A binder for this site has to cover nonpolar side chains that lie closely mixed with charged ones, without stranding those charges away from water or a partner. The site is a largely helical surface of a phosphohistidine phosphatase from Chlorobiaceae, and the binder was a 121-residue nanobody.

Target sequence: MKTIYLVRHAKSDWGSAHTSDFNRTLNERGMKAAPFMASLLKAQQVLPDLVISSPAIRAITTAEIFCDILGYPKEHIEKRMEIYEGGAGRLLAIVQHITDISTTAMIFGHNPTMTAFSNLLAGSGIDCLTTCGVVRIDLDIKTWSEADAETGKLAWYDFPKKHQEQG

Starting nanobody: EVQLLESGGGLVQPGGSLRLSCAASGFTSSNSYDSWVRQAPGKGPEWVSGILTVYGLTYYADSVKGRFTISRDNSKNTLYLQMNSLRAEDTAVYYCARMDLTRGFGGSDYRGQGTLVTVSS

The predicted pose of the binder on its target:
């Protein structure tokens, strides 16, 4: 049994003419959503043994906040440019090459790839993974190299708006 | 009844310092994300700094790193922003905000009325 958490980065500002897409930072809502969602995961005792992230600023910042709260050393986050530049197939290749000593991976990235990959692995039916949305997929596999289409089952999907108080 | 009240704003010369305070009352949880947000005239709101109160972990916008320090005195339930080496572009209304990490997202957010900081010669 292997477990994957897929996280779309928290909300960012629209870039200016002076800011590249890669360097866009989290906005106020994103800086609130990331610690909120990480605190929910902490309360559920979620602790990955491998964290992989796009190096784009909005994604790595989200990952670092999660790691701070969950207790994963930030210096051990694996940065993979393929998550920023590639699609679901490149992400599948990353997952298939995870060493089997790891059993629980958390991966931070971008749409549309995060949505597409969740649907690829688990047939999750998620239309659009929201910013700072977290998907847990449980894979009935013994080795990461066995990860492929529909080898996973959606365990749950959680996101900031699901916890929004009416007011 | 929950309230946040900012103070410590005023007129200061470039290169000067100010310390903003945000007194909180009516809160029962110590597990929060506390932050400072500023809004300059004619501009949208800009996140400045945040603190995870349980862990003491602090975060800063690149525009203020090395000049501003966020801190919290739990015994007084007060959030601070020490602003050093102030520049004209730091002129804004500064708001403190608090989100209880043990409650719902969005609707549990609290924000004060703001305190004006003007940096001018």
């Amino acid at each position: 049994m292997k477990t994957i958490y897929l996280v779309r980065h928290a909300k960012s500002d629209w870039g200016s003419a002076h800011t590249s897409d890669f360097n866009r930072t989290l906005n106020e809502r994103g800086m609130k959503a990331a610690p909120f969602m990480a605190s929910l995961l902490k309360a559920q005792q979620v602790l990955p043994d491998l964290v992989i992230s796009s190096p784009a600023i909005r994604a790595i910042t989200t990952a670092e906040i999660f790691c701070d709260i969950l207790g994963y050393p930030k210096e051990h986050i694996e940065k993979r440019m393929e998550i920023y530049e590639g699609g679901a197939g490149r992400l599948l290749a990353i997952v298939q090459h995870i060493t089997d000593i790891s059993t629980t991976a958390m991966i931070f990235g971008h749409n549309p790839t995060m949505t597409a990959f969740s649907n690829l692995l688990a047939g999750s039916g998620i239309d659009c993974l929201t910013t700072c949305g977290v998907v847990r997929i449980d894979l009935d596999i013994k080795t990461w190299s066995e990860a492929d289409a529909e080898t996973g089952k959606l365990a749950w999907y959680d996101f900031p708006k699901k916890h929004q108080e009416q007011g | 009844e929950v309230q946040l009240l900012e103070s410590g704003g005023g007129l200061v010369q470039p290169g000067g310092s100010l310390r903003l305070s945000c007194a909180a009352s009516g809160f029962t949880s110590s597990n929060s994300y506390d932050s400072w947000v500023r809004q300059a005239p004619g501009k949208g709101p800009e996140w400045v700094s945040g603190i995870l109160t349980v862990y003491g972990l602090t975060y800063y916008a690149d525009s203020v790193k090395g000049r501003f320090t966020i801190s919290r005195d739990n015994s007084k339930n007060t959030l601070y922003l020490q602003m050093n080496s102030l520049r004209a572009e730091d002129t804004a209304v500064y708001y403190c905000a608090r989100m209880d990490l043990t409650r719902g997202f969005g609707g549990s957010d609290y924000r004060g009325q703001g305190t004006l900081v003007t940096v001018s010669s």

All structures and outcomes were computed rather than measured, with each change in binding reflecting how a predictive model rated that variant's interface. Numbering is sequential along each chain and follows no antibody scheme.

At the start, the nanobody's CDR1 lay against target Met31, Lys32 and Pro35, and CDR2 extended to Ile65, Asp68 and Ile69. CDR3 spanned the target from the helix carrying Lys32 and Phe36 to the C-terminal segment, while framework residues gathered around target Glu28.

## Trial 1: Y59M

The CDR2 swap Y59M made the modelled interaction much weaker. Binder Tyr59 had rested against target Met31 and Ile65 and hydrogen-bonded to Asp68, whereas the variant could not be placed reliably. Methionine is hydrophobic but has neither a ring nor a hydrogen-bond donor, and either loss may have mattered.

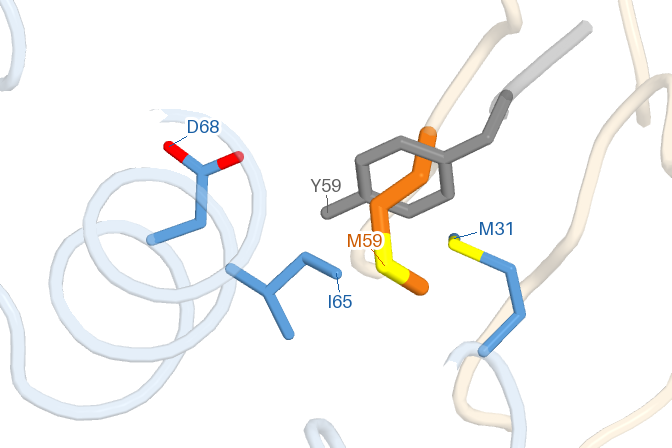
Y59M beside target Met31, Ile65 and Asp68, with the old side chain gray, the new one orange and target residues blue. These views use one predicted model apiece and draw its polar contacts as dashes; the text counts only contacts that most of the models share.

## Trial 2: F105L

With F105L in CDR3, the predicted interaction weakened sharply. Binder Phe105 had nestled among target Arg29, Lys32, Ala33, Phe36 and Pro160, its backbone hydrogen-bonded to that of His163. No dependable pose emerged with leucine, suggesting that a smaller, branched side chain could not replace the flat ring.

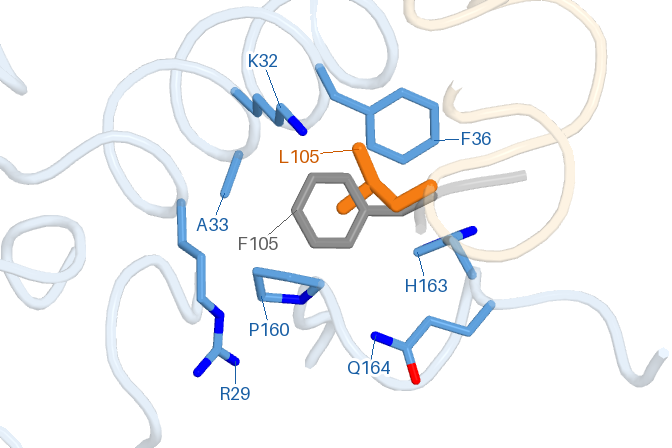
F105L among target Arg29, Lys32, Ala33, Phe36, Pro160 and His163.

## Trial 3: G104Y

G104Y, one position earlier in CDR3, gave a far weaker modelled interaction. The glycine had only grazed target Phe36, His163 and Glu165, and the tyrosine variant's placement was uncertain. The loop may have lacked room for a ring, or needed a backbone shape that glycine adopts most easily.

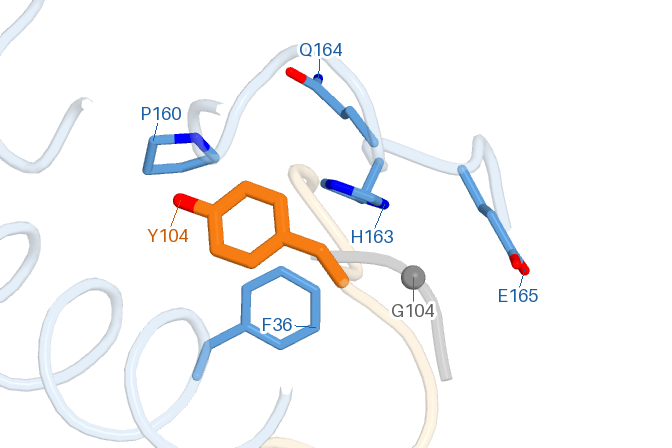
G104Y near target Phe36, His163 and Glu165.

## Trial 4: F105D

The modelled interaction became much weaker with F105D. The ring's contacts, from target Arg29 across to Pro160, gave way to no trustworthy arrangement. Aspartate is short and costly to remove from water, so it was probably ill suited to a space lined partly by target Ala33 and Phe36.

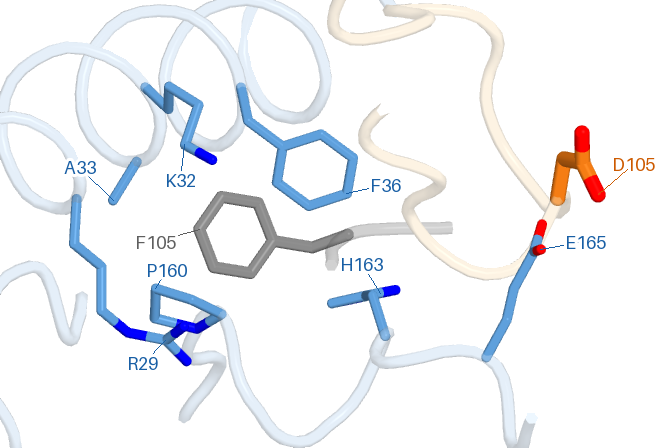
F105D laid onto the earlier design's pose, among target Arg29, Lys32, Ala33, Phe36 and Pro160.

## Trial 5: G107A

G107A in CDR3 made the modelled interaction much stronger, and this variant became the current lead. Glycine had scarcely reached target Glu165, whereas alanine's methyl group settled against it. That small contact may not explain so large a gain; alanine also restricts the backbone and may have steadied the loop.

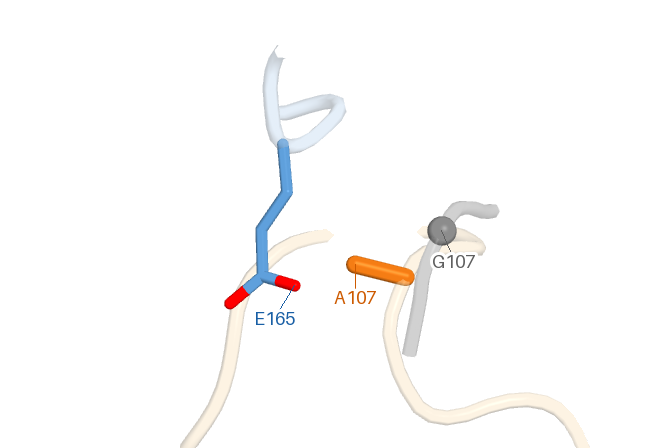
G107A beside target Glu165.

## Trial 6: Y59S and G104S

Together, Y59S and G104S left the predicted interaction far weaker than the current lead's. Serine at binder position 59 removed the ring that had met target Met31 and Ile65, while serine at 104 added a side chain near Phe36. The complex had no reliable pose, and the two effects could not be separated.

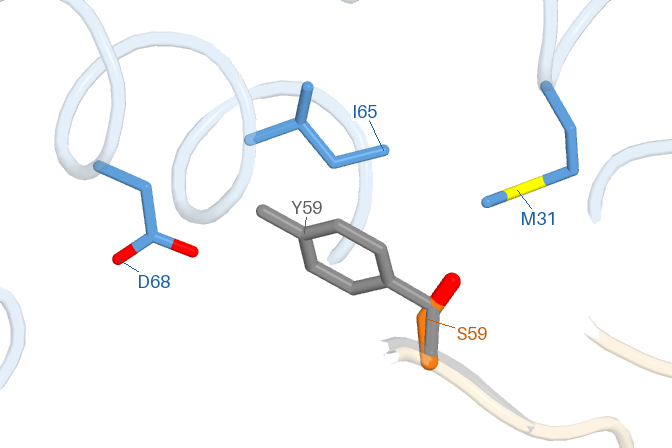
Y59S laid onto the earlier design's pose, with target Met31, Ile65 and Asp68.

## Trial 7: M99W and G104N

The CDR3 swaps M99W and G104N greatly weakened the modelled interaction. Binder Met99 had leaned on target Lys32, and Gly104 had skimmed Phe36, His163 and Glu165. The new contacts were too uncertain to describe. Both swaps added bulk, so crowding at either position was plausible.

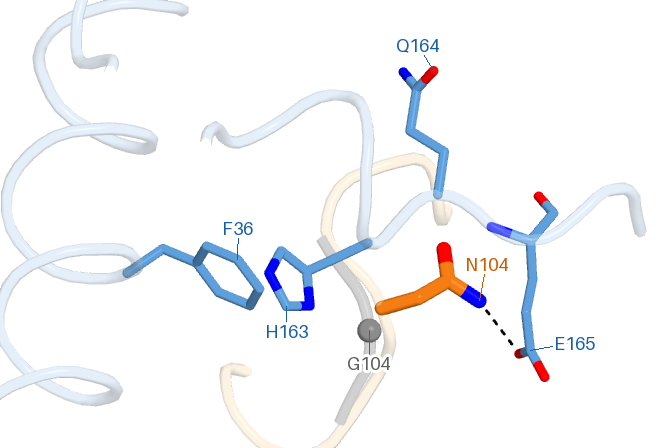
G104N near target Phe36, His163, Gln164 and Glu165.

## Trial 8: M99Y

M99Y produced a much weaker predicted interaction. Tyrosine kept methionine's contact with target Lys32 and added Phe36, and binder Phe105 gained a backbone hydrogen bond to target Glu165. However, binder Asp109 now sat close to the similarly negative target Glu28. The ring may have shifted CDR3 at a cost that the added contacts did not repay.

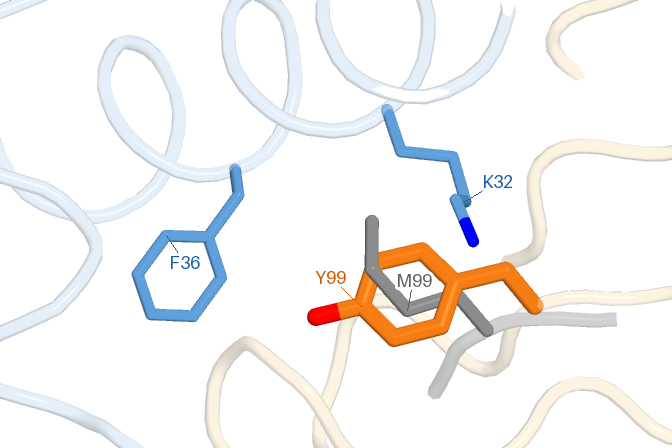
M99Y against target Lys32 and Phe36.

## Trial 9: Y33Q and G104L

When Y33Q in CDR1 was paired with G104L, the modelled interaction became far weaker. Binder Tyr33 had covered target Met31, Lys32 and Pro35, and the variant found no convincing placement. A more polar residue over that patch, or leucine's bulk at 104 near target Phe36, could each have been responsible.

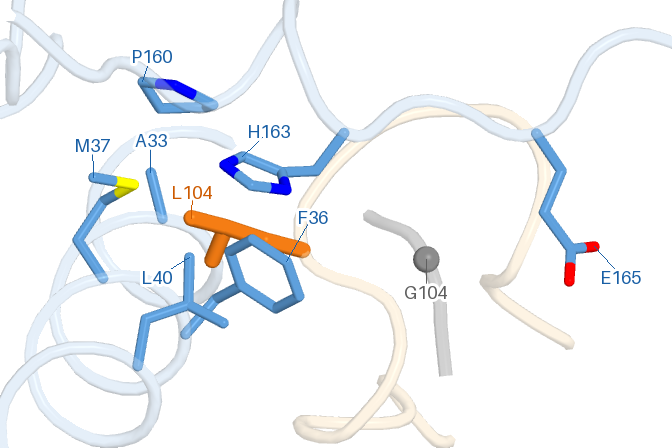
G104L laid onto the earlier design's pose, near target Phe36, Met37, Leu40, Pro160 and His163.

## Trial 10: Y59R

Y59R weakened the predicted interaction by a wide margin. Arginine still touched target Ile65 and formed a salt bridge with Glu64, while binder Met99 gained contact with target Phe36. But tyrosine's contact with target Met31 and hydrogen bond to Asp68 were gone, and the new positive charge lay near target Lys74. These costs apparently outweighed the salt bridge.

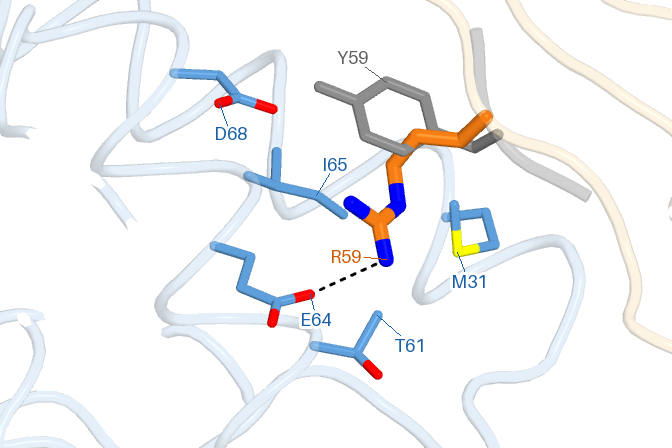
Y59R with target Met31, Glu64, Ile65 and Asp68.

## Trial 11: R103W

After the CDR3 swap R103W, the modelled interaction was much weaker. Binder Arg103 had formed a salt bridge with target Glu165, whereas tryptophan only brushed Glu165 and Phe36. The swap seemed to trade a charge pair for a large ring with little to rest on.

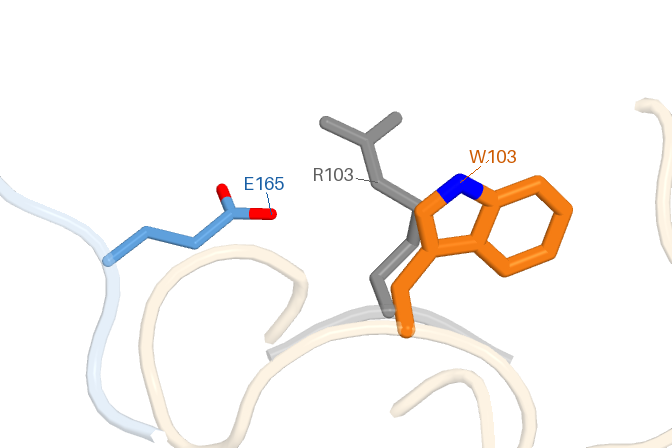
R103W beside target Glu165.

## Trial 12: V54S and Y55L

The CDR2 swaps V54S and Y55L strengthened the modelled interaction, and both joined G107A in the current lead. Binder position 54 had no lasting target contact before or after, and Leu55 met target Ile69 as tyrosine had. The contacts did not explain the gain, and neither swap was tested alone.

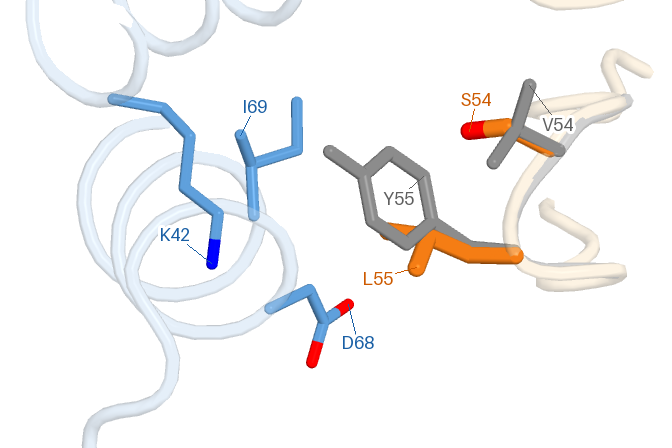
Y55L and V54S near target Lys42, Asp68 and Ile69.

## Trial 13: T102G

T102G left the predicted interaction essentially unchanged, so the current lead kept Thr102. Neither threonine nor glycine at this CDR3 position engaged the target consistently, which suggested that the side chain contributed little.

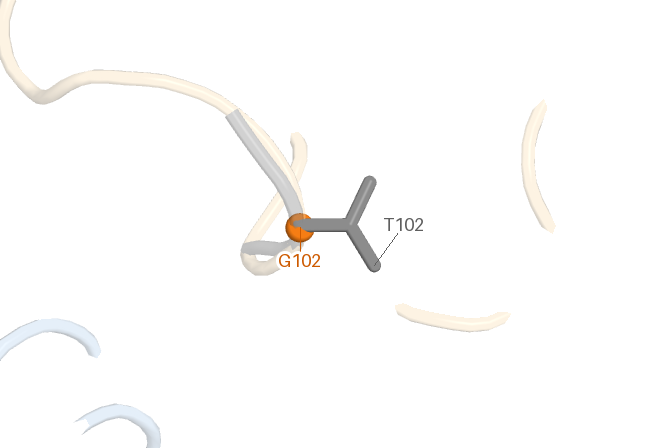
T102G, with no target residue close enough to be drawn.

## Trial 14: Y59W

The modelled interaction grew stronger with Y59W, which was carried into the current lead. Tryptophan kept the contact with target Ile65 and the hydrogen bond to Asp68, and exchanged Met31 for Pro35 and Ile69. Its larger ring system, with an NH donor, probably offered a combination of flat surface and hydrogen bonding that methionine, serine and arginine could not.

Nearby, binder Tyr33 gained a hydrogen bond to the backbone of target Met31, Leu55 reached target Lys42, and Leu57 reached target Ile69. Binder Leu101 lost touch with target Pro35.

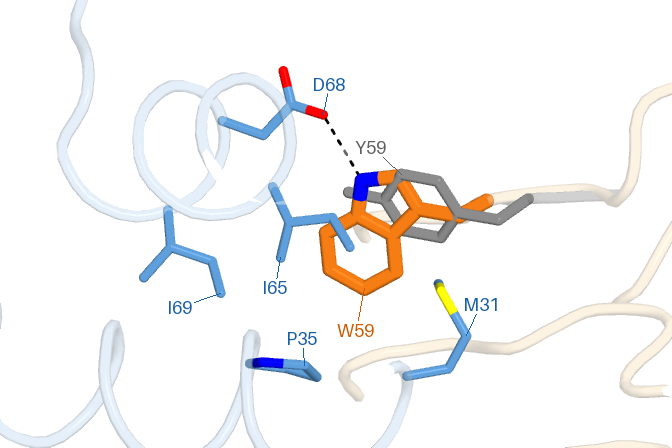
Y59W among target Met31, Pro35, Ile65, Asp68 and Ile69.

## Trial 15: Y33D

Y33D made the predicted interaction far weaker. Aspartate hardly reached target Met31, Lys32 and Pro35, which tyrosine had covered, and the hydrogen bond to Met31 disappeared. It formed no salt bridge with target Lys32, which now had the positive binder Arg111 close by. Lost nonpolar coverage was a likely cause.

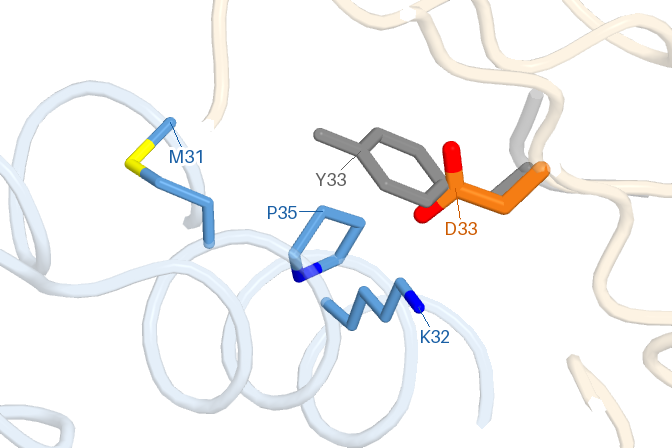
Y33D beside target Met31, Lys32 and Pro35.

## Trial 16: Y33L

With Y33L the modelled interaction held about level, and the current lead retained tyrosine. Leucine stayed against target Lys32 and Pro35 but gave up Met31, including the hydrogen bond, and binder Phe105 lost its packing against target His163. Compared with aspartate, this suggested that hydrophobic coverage mattered more at position 33 than the hydroxyl did.

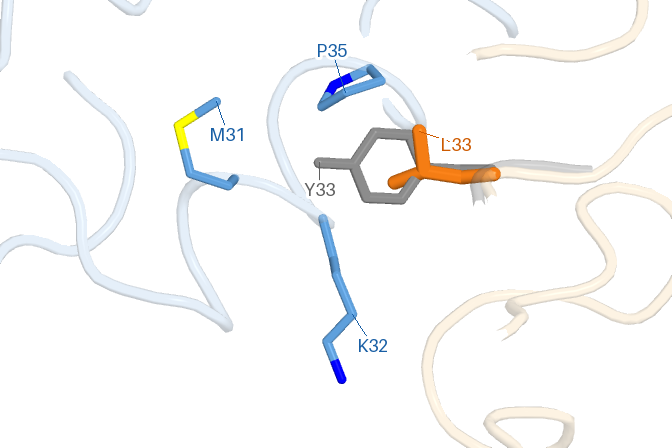
Y33L beside target Met31, Lys32 and Pro35.

## Trial 17: W59R

W59R brought a steep weakening of the modelled interaction. Tryptophan had spanned target Pro35, Ile65 and Ile69 while bonding to Asp68, and the arginine variant could not be positioned with confidence. As in trial 10, a flexible, charged donor seemed a poor substitute for an aromatic one.

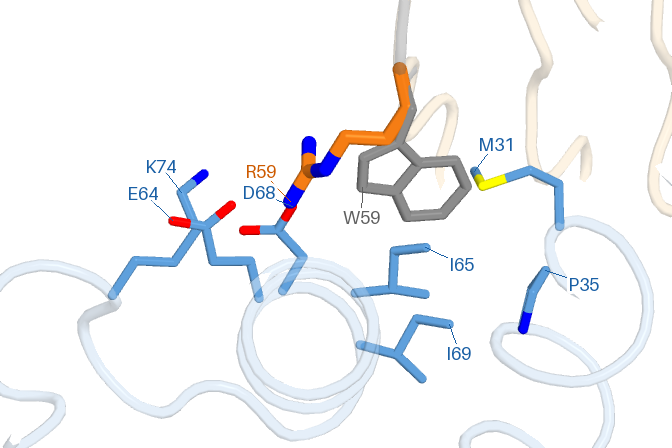
W59R laid onto the earlier design's pose, near target Pro35, Glu64, Ile65, Asp68, Ile69 and Lys74.

## Trial 18: F105Q

The predicted interaction was much weaker with F105Q. In the current lead, binder Phe105 touched target Arg29, Lys32, Ala33, Phe36, Pro160, His163 and Gln164; glutamine yielded no credible pose. Its polar amide presumably could not supply the broad nonpolar face of the ring.

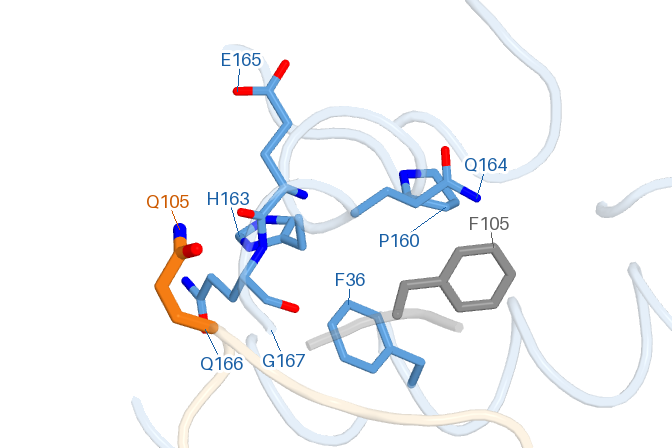
F105Q laid onto the earlier design's pose, near target Phe36, Pro160, His163 and Gln164.

## The resulting design

The best design overall came from trial 14 and carried V54S, Y55L, Y59W and G107A. Its modelled interaction was much stronger than that of the starting nanobody, and its interface was predicted with confidence.

Final nanobody: EVQLLESGGGLVQPGGSLRLSCAASGFTSSNSYDSWVRQAPGKGPEWVSGILTSLGLTWYADSVKGRFTISRDNSKNTLYLQMNSLRAEDTAVYYCARMDLTRGFGASDYRGQGTLVTVSS

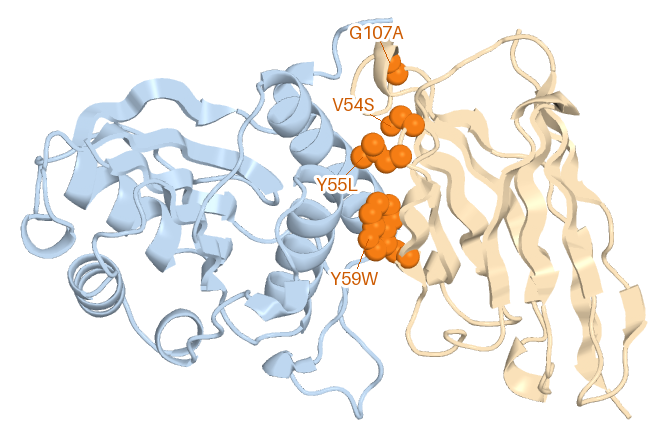
The whole final complex, with the target pale blue, the binder pale orange and the side chains that differ from the start as orange spheres.

The predictions favored aromatic residues at binder positions 59 and 105. At 59 they preferred a ring able to donate a hydrogen bond to target Asp68, with tryptophan ahead of tyrosine. At 105, phenylalanine bridged target Phe36 and the C-terminal segment, and leucine, aspartate and glutamine all fell far short. Binder position 33 accepted tyrosine or leucine over target Lys32 and Pro35, but not aspartate.

Around these, binder Leu52, Leu55 and Leu57 covered target Ile69, while Met99 and Leu101 met target Lys32 and Phe36, respectively. Binder Asp109 paired with target Lys32, and binder Arg111 with target Glu28, which also lay against framework Val37 and Trp47. Those charge pairs and framework contacts were never tested by a swap.

In CDR3, the predictions favored alanine over glycine at 107 and arginine over tryptophan at 103, although neither kept a steady contact with target Glu165 in the final model. Glycine remained the safest choice at 104, where only tyrosine was tried alone. Above all, the predictions argued against aromatic bulk at 99, 103 or 104, and against replacing the rings at 33, 59 or 105 with charged side chains, even where the target offered an opposite charge nearby.